Target, Immunity MXAN-0049 protein domain-containing protein from Vibrio nigripulchritudo: MYFELQEYYHRDVFFVYSESNTIDYIDALDGSIPGDTELSYEVDELDIKVSDYDLLPTLGLPLVSRRFLVQCQDLIGREIAVFPVTIQDKKGRKNRLFSAMFVLNSFECVDRERSVIKKKTYRTGTQILRITQLFLNTSCIGKASIFRVTESPNKTLVTEGFKNRCTGLKGFYFTEVDQ

Starting antibody Fv, with heavy (H:) and light (L:) chains each numbered sequentially: VH: QVQLVQSGAEVKKPGSSVKVSCKASGGPIKKLAISWVRQAPGQGLEWMGWILPLFSATNYAQKFQGRVIITADESSNTAYMELNSLKSEDTAVYYCAKVFALYNFDTDIINIRKLDIWGQGTMVTVSS VL: DIVLTQTPLSLPVSLGDQASISCRSSQSSVDSQGDSIFHWYLQKPGQSPKLLIYKASNRFSGVPDRFSGSGSGTDFTLKISRVEAEDLGVYFCSQTDSDGSTTFGAGTKLELK

Modelled complex:
């Protein structure tokens, strides 16, 4: 049984991969990040509740707490890579208690016959195909607790075992994926 | 570091087309966002459009609507800008530039930002 | 349609002078997340434009600290604390709206008296 990993936050905001990074956004999402790189993220306001969370909503790699990393320590270097992060708000306040997580495994696991794919039209008339209902081809999924969908790289899937690791952590939301 | 190298100068007649190339090095073109900007002699800069090759997504300035086609070819690591139905006022230096872009297509967010690395420019002269 | 109005169009200076260039936008220059989408570029004679300042006030990599950007909303300023010979050229302000459409100002030519 597989679940889509999603974020929950008490405000409708994103922690945004900063333009100050020397690594481009698309390279960061692909994991093309030198091992000694510190990444920068931005948000409108670092409120007092931010440190209660273990997963933050991002435009970029997911941001995870130290509590999450302790619970997933056996996965570091094997299924996830982590990078130090500084979050800065518009008043110049900084938070260094989160890390960017890159999910190392990626599988071509979309059942193209059953999945619902729709056209998204942009103002220029350009059309992009989107998966609006995902059905999995589980025969293509290797051994992993957490992995990316190669056909849709913004989607991160997890096993039930991984979901259970996140019990008691804040900011995680899991949606069951059809098989 | 990414570098952008453009094709050589061209002389064209009114009514014809030009296709300017922009070859990337230091990274795959599919992982770049590319914008095209032109500059007529003695004039300022004029944005023409952008492409996100990974998604085959493009956006064109209204002025060039129906005349410009921006593409990218992964095998040659090259972006292209084709301008059709050329007029004398299309005489300009044409630049490609790398764009910083943020996106999440699951949430329909696309943010196009600064143009941080520019090609050397391609002079296109349209004369009878 | 966004219009960027640069002032002045020509700025004669002596080396070592302070310089100030203004840019006014016809529409607010922040995106839906409150981030500034306003930038400054320098084009030296015979060269392509180069990024100087992004998001109104952030110096791009390798840009000397004598360059500073400021402003918000519709009014933006680029300052050079001590003009050097390599600073001569045409300065363009730029604004990007929510669909990635980009507008440039007409340019300000920084030149020796």
């Amino acid at each position: 049984m597989y679940f889509e990993l999603q974020e929950y936050y008490h405000r409708d905001v994103f922690f945004v991969y900063s333009e100050s990074n020397t690594i481009d956004y698309i390279d960061a999402l692909d994991g093309s990040i030198p091992g000694d790189t510190e990444l920068s993220y931005e948000v409108d306001e670092l409120d007092i509740k931010v440190s209660d969370y273990d997963l933050l909503p991002t435009l970029g790699l997911p941001l995870v707490s130290r509590r999450f990393l302790v619970q997933c320590q056996d996965l570091i270097g094997r299924e996830i890579a982590v990078f130090p992060v500084t979050i800065q708000d518009k008043k110049g306040r900084k938070n260094r208690l989160f890390s960017a997580m890159f999910v190392l495994n990626s599988f071509e696991c979309v059942d193209r016959e059953r999945s619902v794919i729709k056209k998204k039209t942009y103002r220029t008339g350009t059309q992009i195909l989107r998966i609006t209902q995902l059905f999995l081809n589980t025969s293509c999924i290797g051994k992993a607790s957490i992995f990316r969908v190669t056909e849709s790289p913004n989607k991160t899937l997890v096993t039930e075992g991984f979901k259970n690791r996140c019990t008691g952590l804040k900011g995680f939301y899991f949606t069951e994926v059809d098989q | 570091q990414v570098q952008l190298v453009q094709s050589g100068a061209e002389v064209k007649k009114p009514g014809s087309s030009v296709k300017v190339s922009c070859k990337a090095s230091g990274g795959p073109i599919k992982k770049l966002a590319i914008s095209w900007v032109r500059q007529a002699p003695g004039q300022g800069l004029e944005w023409m459009g952008w492409i996100l090759p990974l998604f085959s997504a493009t956006n064109y300035a209204q002025k060039f609507q129906g005349r410009v086609i921006i593409t990218a070819d992964e095998s040659s690591n090259t972006a292209y800008m084709e301008l059709n139905s050329l007029k004398s006022e299309d005489t300009a230096v044409y630049y490609c530039a790398k764009v910083f872009a943020l996106y999440n297509f699951d949430t329909d967010i696309i943010n196009i930002r600064k143009l941080d690395i520019w090609g050397q420019g391609t002079m296109v002269t349209v004369s009878s | 349609d966004i219009v960027l109005t640069q002032t002045p169009l020509s700025l004669p200076v002596s080396l070592g002078d302070q310089a100030s260039i203004s840019c006014r936008s016809s529409q607010s220059s922040v995106d839906s997340q409150g981030d500034s989408i306003f930038h400054w570029y320098l084009q030296k004679p015979g060269q392509s434009p180069k990024l100087l300042i992004y998001k109104a006030s952030n110096r791009f990599s390798g840009v000397p600290d004598r360059f500073s950007g400021s402003g918000s909303g519709t009014d933006f300023t680029l300052k050079i604390s001590r003009v050097e010979a390599e600073d001569l050229g045409v300065y363009f302000c730029s604004q990007t709206d929510s669909d990635g459409s980009t507008t440039f100002g007409a340019g300000t030519k920084l030149e020796l008296k």

All structures and binding outcomes described here were computed, and none was measured.

## Step 1: H:58 and L:37

The starting antibody served as the template, the best design so far. It received T to L at position H:58 and I to L at position L:37. H:T58 had hydrogen-bonded to the target's T124 and T126 (target residues carry no prefix), while L:I37 had no stable contact.

One would expect this variant to bind about as tightly as the template, which was kept. H:L58 packed against Q127 and formed a backbone hydrogen bond with it, perhaps offsetting the lost bonds. L:L37 remained uninvolved.

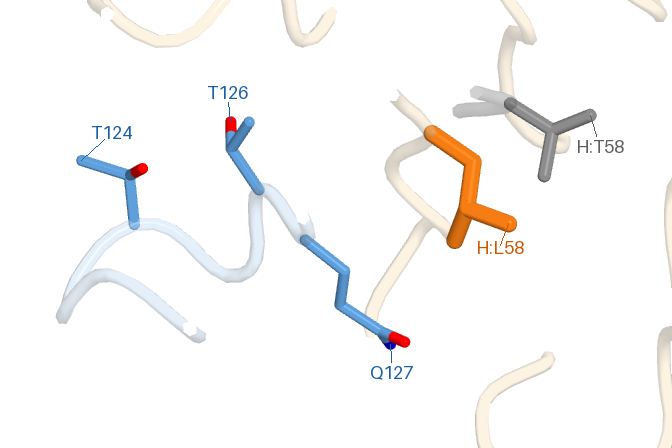
T to L at position H:58 near T124, T126 and Q127, with the old side chain gray, the new one orange and the target blue. The close-ups each come from a single predicted structure, whose polar contacts are dashed; only those that persist from model to model count as bonds in the text.

## Step 2: H:56 and H:105

S to N at position H:56 accompanied F to E at position H:105. The serine had grazed T126; the phenylalanine, in CDR-H3, had packed against Y122 and I128 and bonded to R130 through the backbone.

The pair was flagged for a predicted affinity loss and dropped. No reliable pose emerged, but a charge was probably a poor replacement for a ring on that hydrophobic surface.

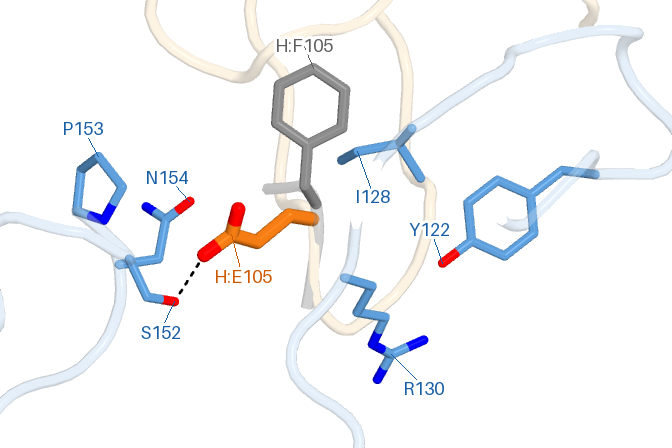
F to E at position H:105, with Y122, I128, R130 and N154.

## Step 3: H:58 and L:35

The substitutions were T to S at position H:58, the partner of T124 and T126, and D to P at position L:35. L:D35 had formed a salt bridge with K90 while lying near the like-charged E42.

The variant's predicted grip was far looser than the template's, and its pose was uncertain. Since H:58 had tolerated leucine, suspicion fell on the proline, which removed the bridging charge and may have distorted CDR-L1.

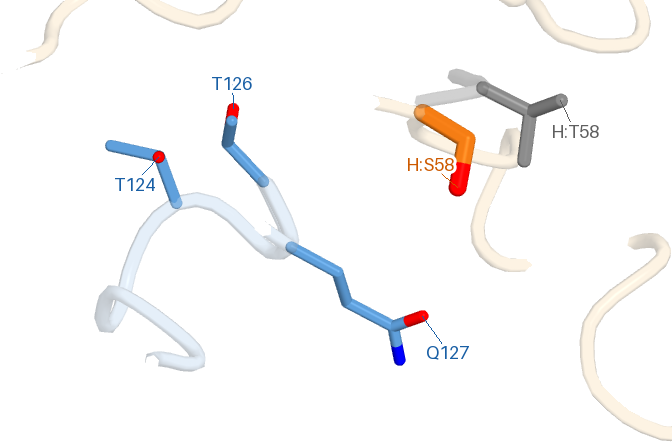
T to S at position H:58, with T124, T126 and Q127.

## Step 4: H:116 and L:54

D to T at position H:116 was paired with Y to K at position L:54. The aspartate had sat near the like-charged D24, and the framework tyrosine had rested against E19.

Predicted binding went down sharply, leaving no dependable pose. Both substitutions looked electrostatically favorable, so charge did not explain the result. Lost aromatic packing or weakened support for CDR-H3 might have.

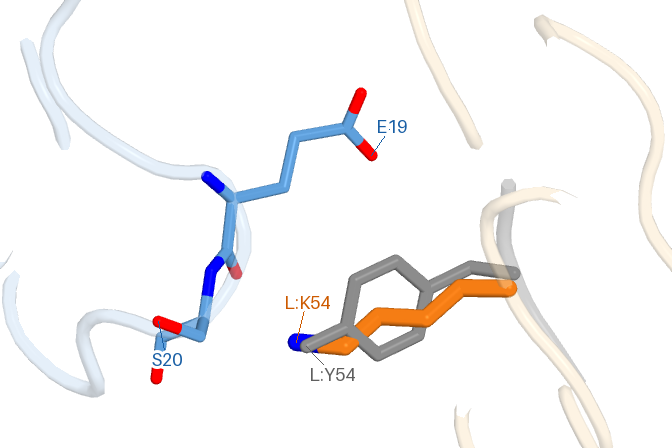
Y to K at position L:54 near E19 and S20, with the variant overlaid on the template's pose.

## Step 5: H:104 and H:109

CDR-H3 received N to D at position H:104 and I to T at position H:109. H:N104 had brushed Y25, L59 and N154, and H:I109 had packed against F14 and L59.

Carrying both, the antibody was predicted to bind worse than the template. It could not be placed with confidence; added polarity beside a hydrophobic patch was a plausible cause.

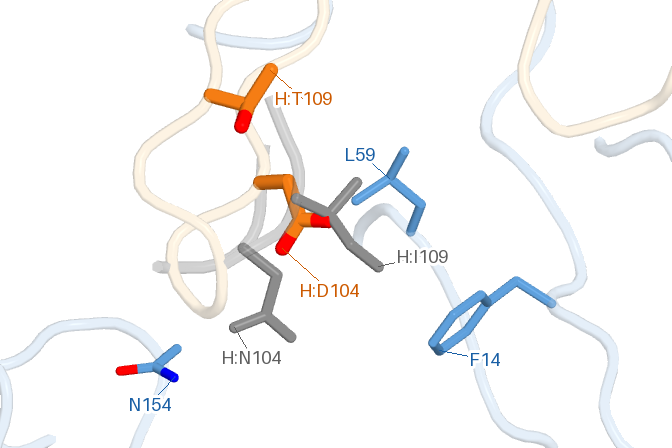
N to D at position H:104 and I to T at position H:109, with F14, L59 and N154.

## Step 6: H:102 and L:35

L to P at position H:102 came with D to N at position L:35. The leucine had lain against Y17 and Y25, and the aspartate had paired with K90.

One would expect this variant to bind far more weakly than the template. Its pose was unresolved. Proline may have bent CDR-H3 away from the tyrosines, while asparagine could not sustain a salt bridge.

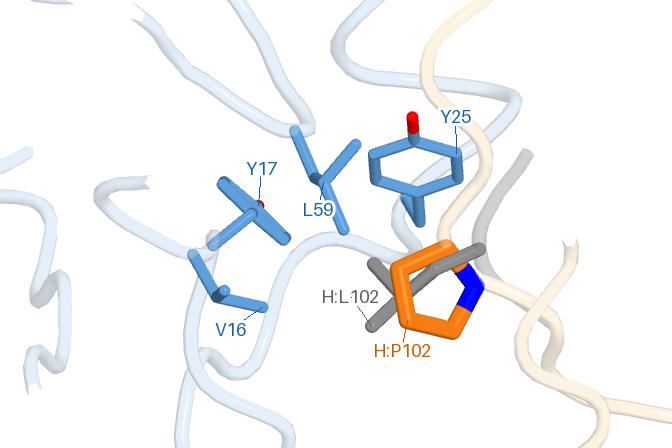
L to P at position H:102, with V16, Y17, Y25 and L59.

## Step 7: H:57 and H:113

This step combined A to D at position H:57 with R to P at position H:113. H:A57 had only skimmed T126 and I128, whereas H:R113 had packed against E19 and formed a salt bridge with it.

The combination was flagged for a large predicted affinity loss and gave no trustworthy pose. Losing the bridge, constraining the loop or placing a carboxylate near I128 could each have contributed.

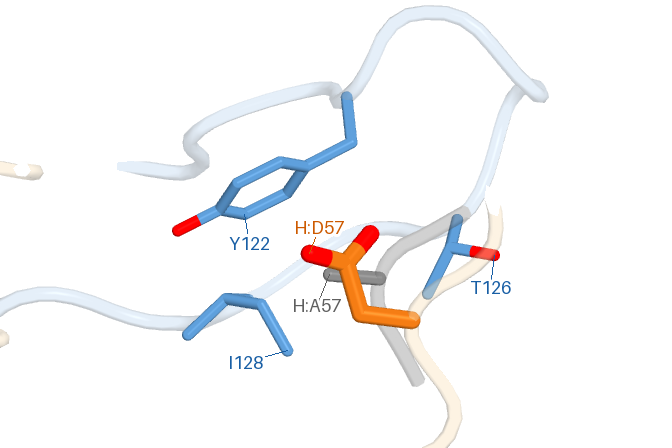
A to D at position H:57, with Y122, T126 and I128.

## Step 8: L:35 and L:54

D to N at position L:35 returned, now with Y to L at position L:54. The original residues had engaged K90 and E19, respectively.

The modelled grip was looser than before, with no settled pose. Every replacement at either position had accompanied a loss, suggesting that the charge and the ring mattered, although neither was tested alone.

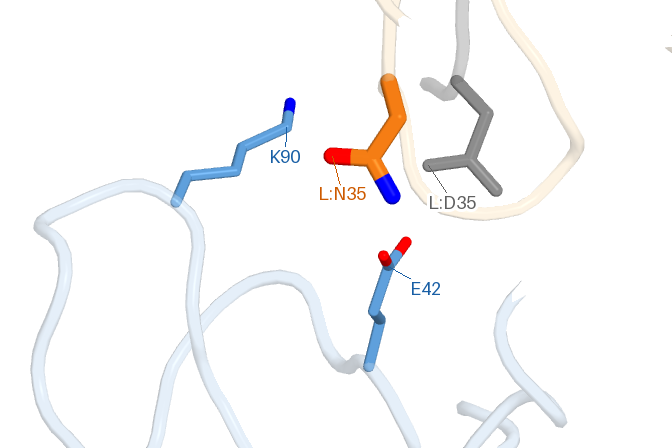
D to N at position L:35, with E42 and K90.

## Step 9: H:56 and L:33

S to G at position H:56 was joined by Q to L at position L:33. The serine had made marginal contact with T126, and the glutamine had packed against V16.

Predicted binding went up, and the variant became the template. L:L33 reached both V16 and L59, and H:G56 formed a backbone hydrogen bond with T126. Elsewhere, H:F105 traded Y122 for N154. Leucine probably suited the hydrophobic patch, and glycine may have let CDR-H2 settle closer, but their contributions could not be separated.

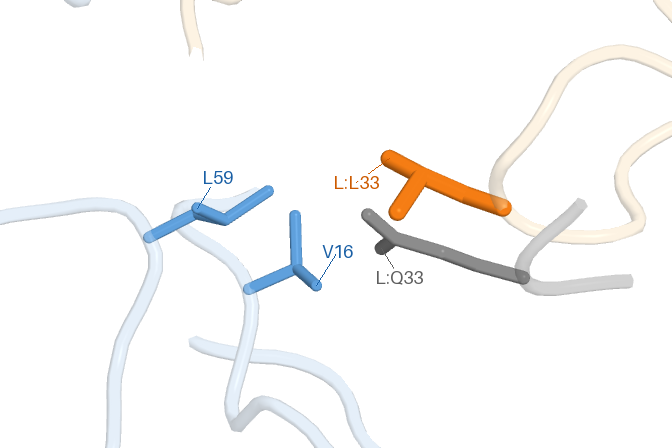
Q to L at position L:33, with V16 and L59.

## Step 10: H:113 and L:96

The substitutions were R to G at position H:113, which had bridged to E19, and T to I at position L:96, which had no persistent target contact.

With these, the antibody was expected to bind worse than the template, and they were discarded. H:G113 scarcely reached E19, L:I96 stayed clear of the target, and H:F100 lost Y17. As in step 7, the missing salt bridge was a likely cause.

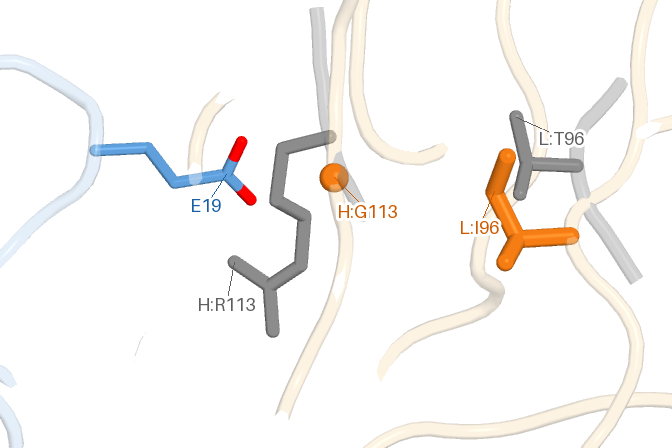
R to G at position H:113 and T to I at position L:96, with E19.

## Step 11: H:53 and H:57

CDR-H2 received P to S at position H:53 and A to K at position H:57. The proline had lacked a stable contact, while the alanine by now rested on Y122.

One would expect this variant to bind much more tightly, and it became the template. H:S53 grazed T124 and H:K57 kept the Y122 contact. Farther away, H:F100 gained S18, H:L102 gained L59, and L:K55 formed a salt bridge with E19. The modest local changes hardly explained so large a gain; a relaxed loop may have reseated the whole antibody.

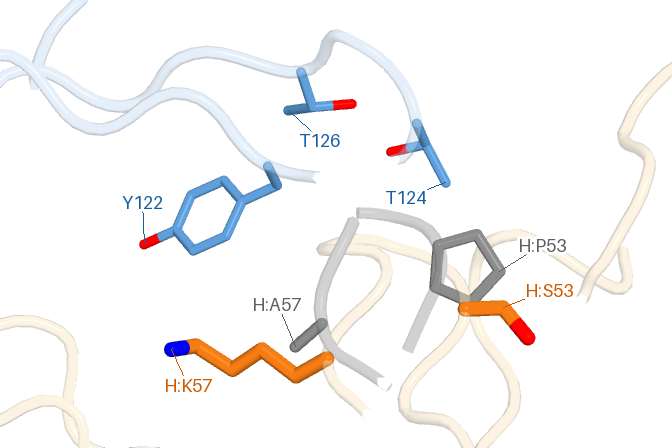
A to K at position H:57 and P to S at position H:53, with Y122, T124 and T126.

## Step 12: H:55 and H:102

F to L at position H:55 accompanied L to Y at position H:102. H:F55 had packed against Y122 and I128, and H:L102 against Y25 and L59.

The pair was flagged for a large computed affinity loss and set aside. H:L55 exchanged its packing for a backbone hydrogen bond with T126. H:Y102 kept Y25, reached V16 and bonded to the backbone of Y17, but left L59. H:K31 also lost a salt bridge with D27. The new contacts apparently could not repay the disturbed fit.

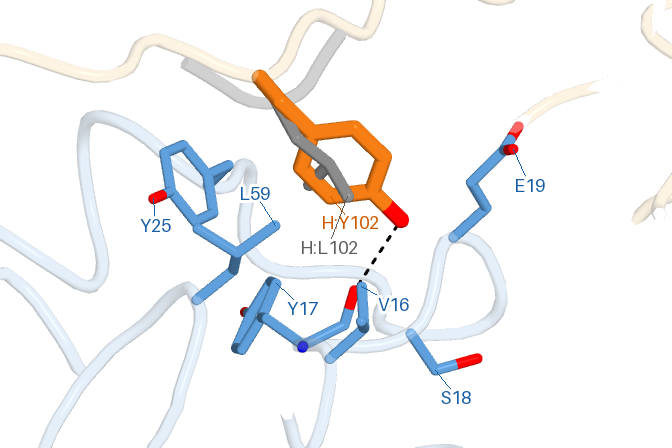
L to Y at position H:102, with V16, Y17, Y25 and L59.

## Step 13: H:101 and L:34

A to G at position H:101 came with G to E at position L:34. These residues had lightly touched Y25 and K90, respectively.

The predicted grip was much looser than the template's, and no convincing pose was found. Such faint contacts did not explain the loss; both substitutions involved glycine and may have altered loop shape.

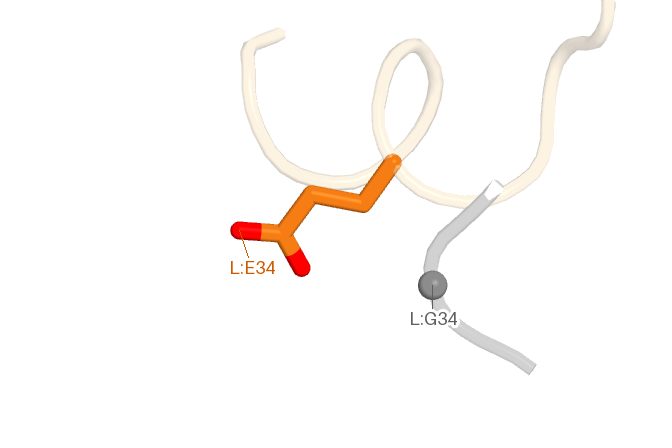
G to E at position L:34, overlaid on the template's pose, with no target residue near enough to draw.

## Step 14: H:55 and L:33

F to L at position H:55 was repeated, with L to I at position L:33. The phenylalanine had covered Y122 and I128, and the leucine V16 and L59.

Predicted binding fell steeply, so the template stood. H:L55 retained its partners this time, but L:I33 shifted to E42 and V43, and L:K55 lost its bridge with E19. As in step 12, H:L54 lost I26, hinting that the ring at H:55 positioned its neighbor. Isoleucine's earlier branching may also have fitted poorly.

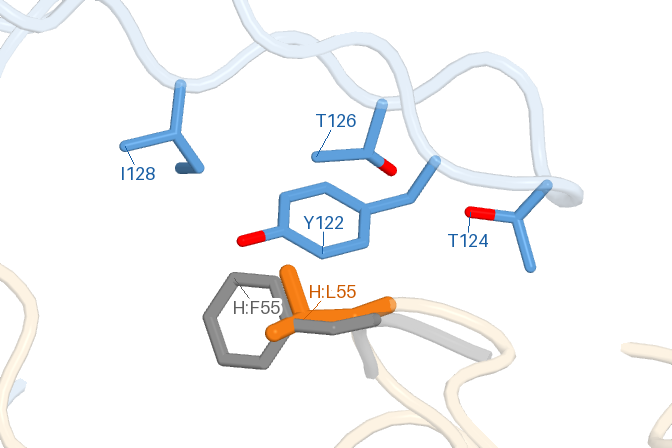
F to L at position H:55, with Y122, T124, T126 and I128.

## The resulting design

The best design came from step 11 and carried H:S53, H:G56, H:K57 and L:L33. Its modelled interface was confident, and it was predicted to bind far better than the starting antibody.

Final sequence: VH: QVQLVQSGAEVKKPGSSVKVSCKASGGPIKKLAISWVRQAPGQGLEWMGWILSLFGKTNYAQKFQGRVIITADESSNTAYMELNSLKSEDTAVYYCAKVFALYNFDTDIINIRKLDIWGQGTMVTVSS VL: DIVLTQTPLSLPVSLGDQASISCRSSQSSVDSLGDSIFHWYLQKPGQSPKLLIYKASNRFSGVPDRFSGSGSGTDFTLKISRVEAEDLGVYFCSQTDSDGSTTFGAGTKLELK

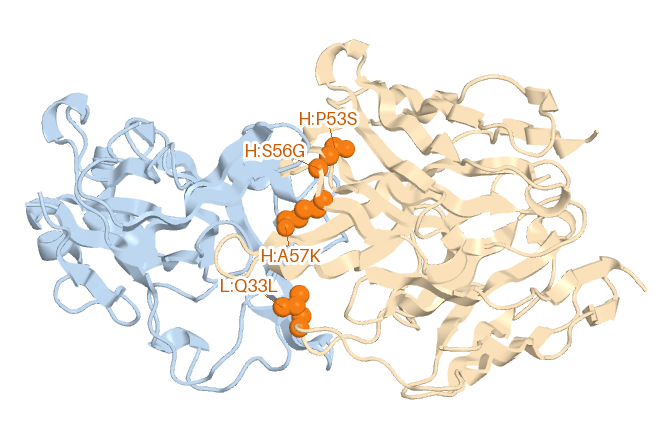
The final complex, with the target pale blue, the antibody pale orange and the substituted side chains as orange spheres.

The predictions favored leucines at H:102 and L:33 against the V16, Y25 and L59 surface, with phenylalanines at H:55 against Y122 and I128 and at H:105 against P153 and N154. E19 was a focal point, met by H:R113, H:K114, L:K55 and the rings of H:F100 and L:Y54. Complementary charges completed the interface: H:K31 with D27 and D30, H:K98 with D24, H:D108 with K120, and L:D35 with K90.

Because substitutions came in pairs, individual preferences remained inferences. On that basis, the predictions favored a flexible CDR-H2 with serine at H:53, glycine at H:56 and lysine at H:57. They argued against new prolines in contact loops, acidic residues beside hydrophobic patches, removal of the bridges to E19 and K90, and even conservative reshaping of well-packed side chains.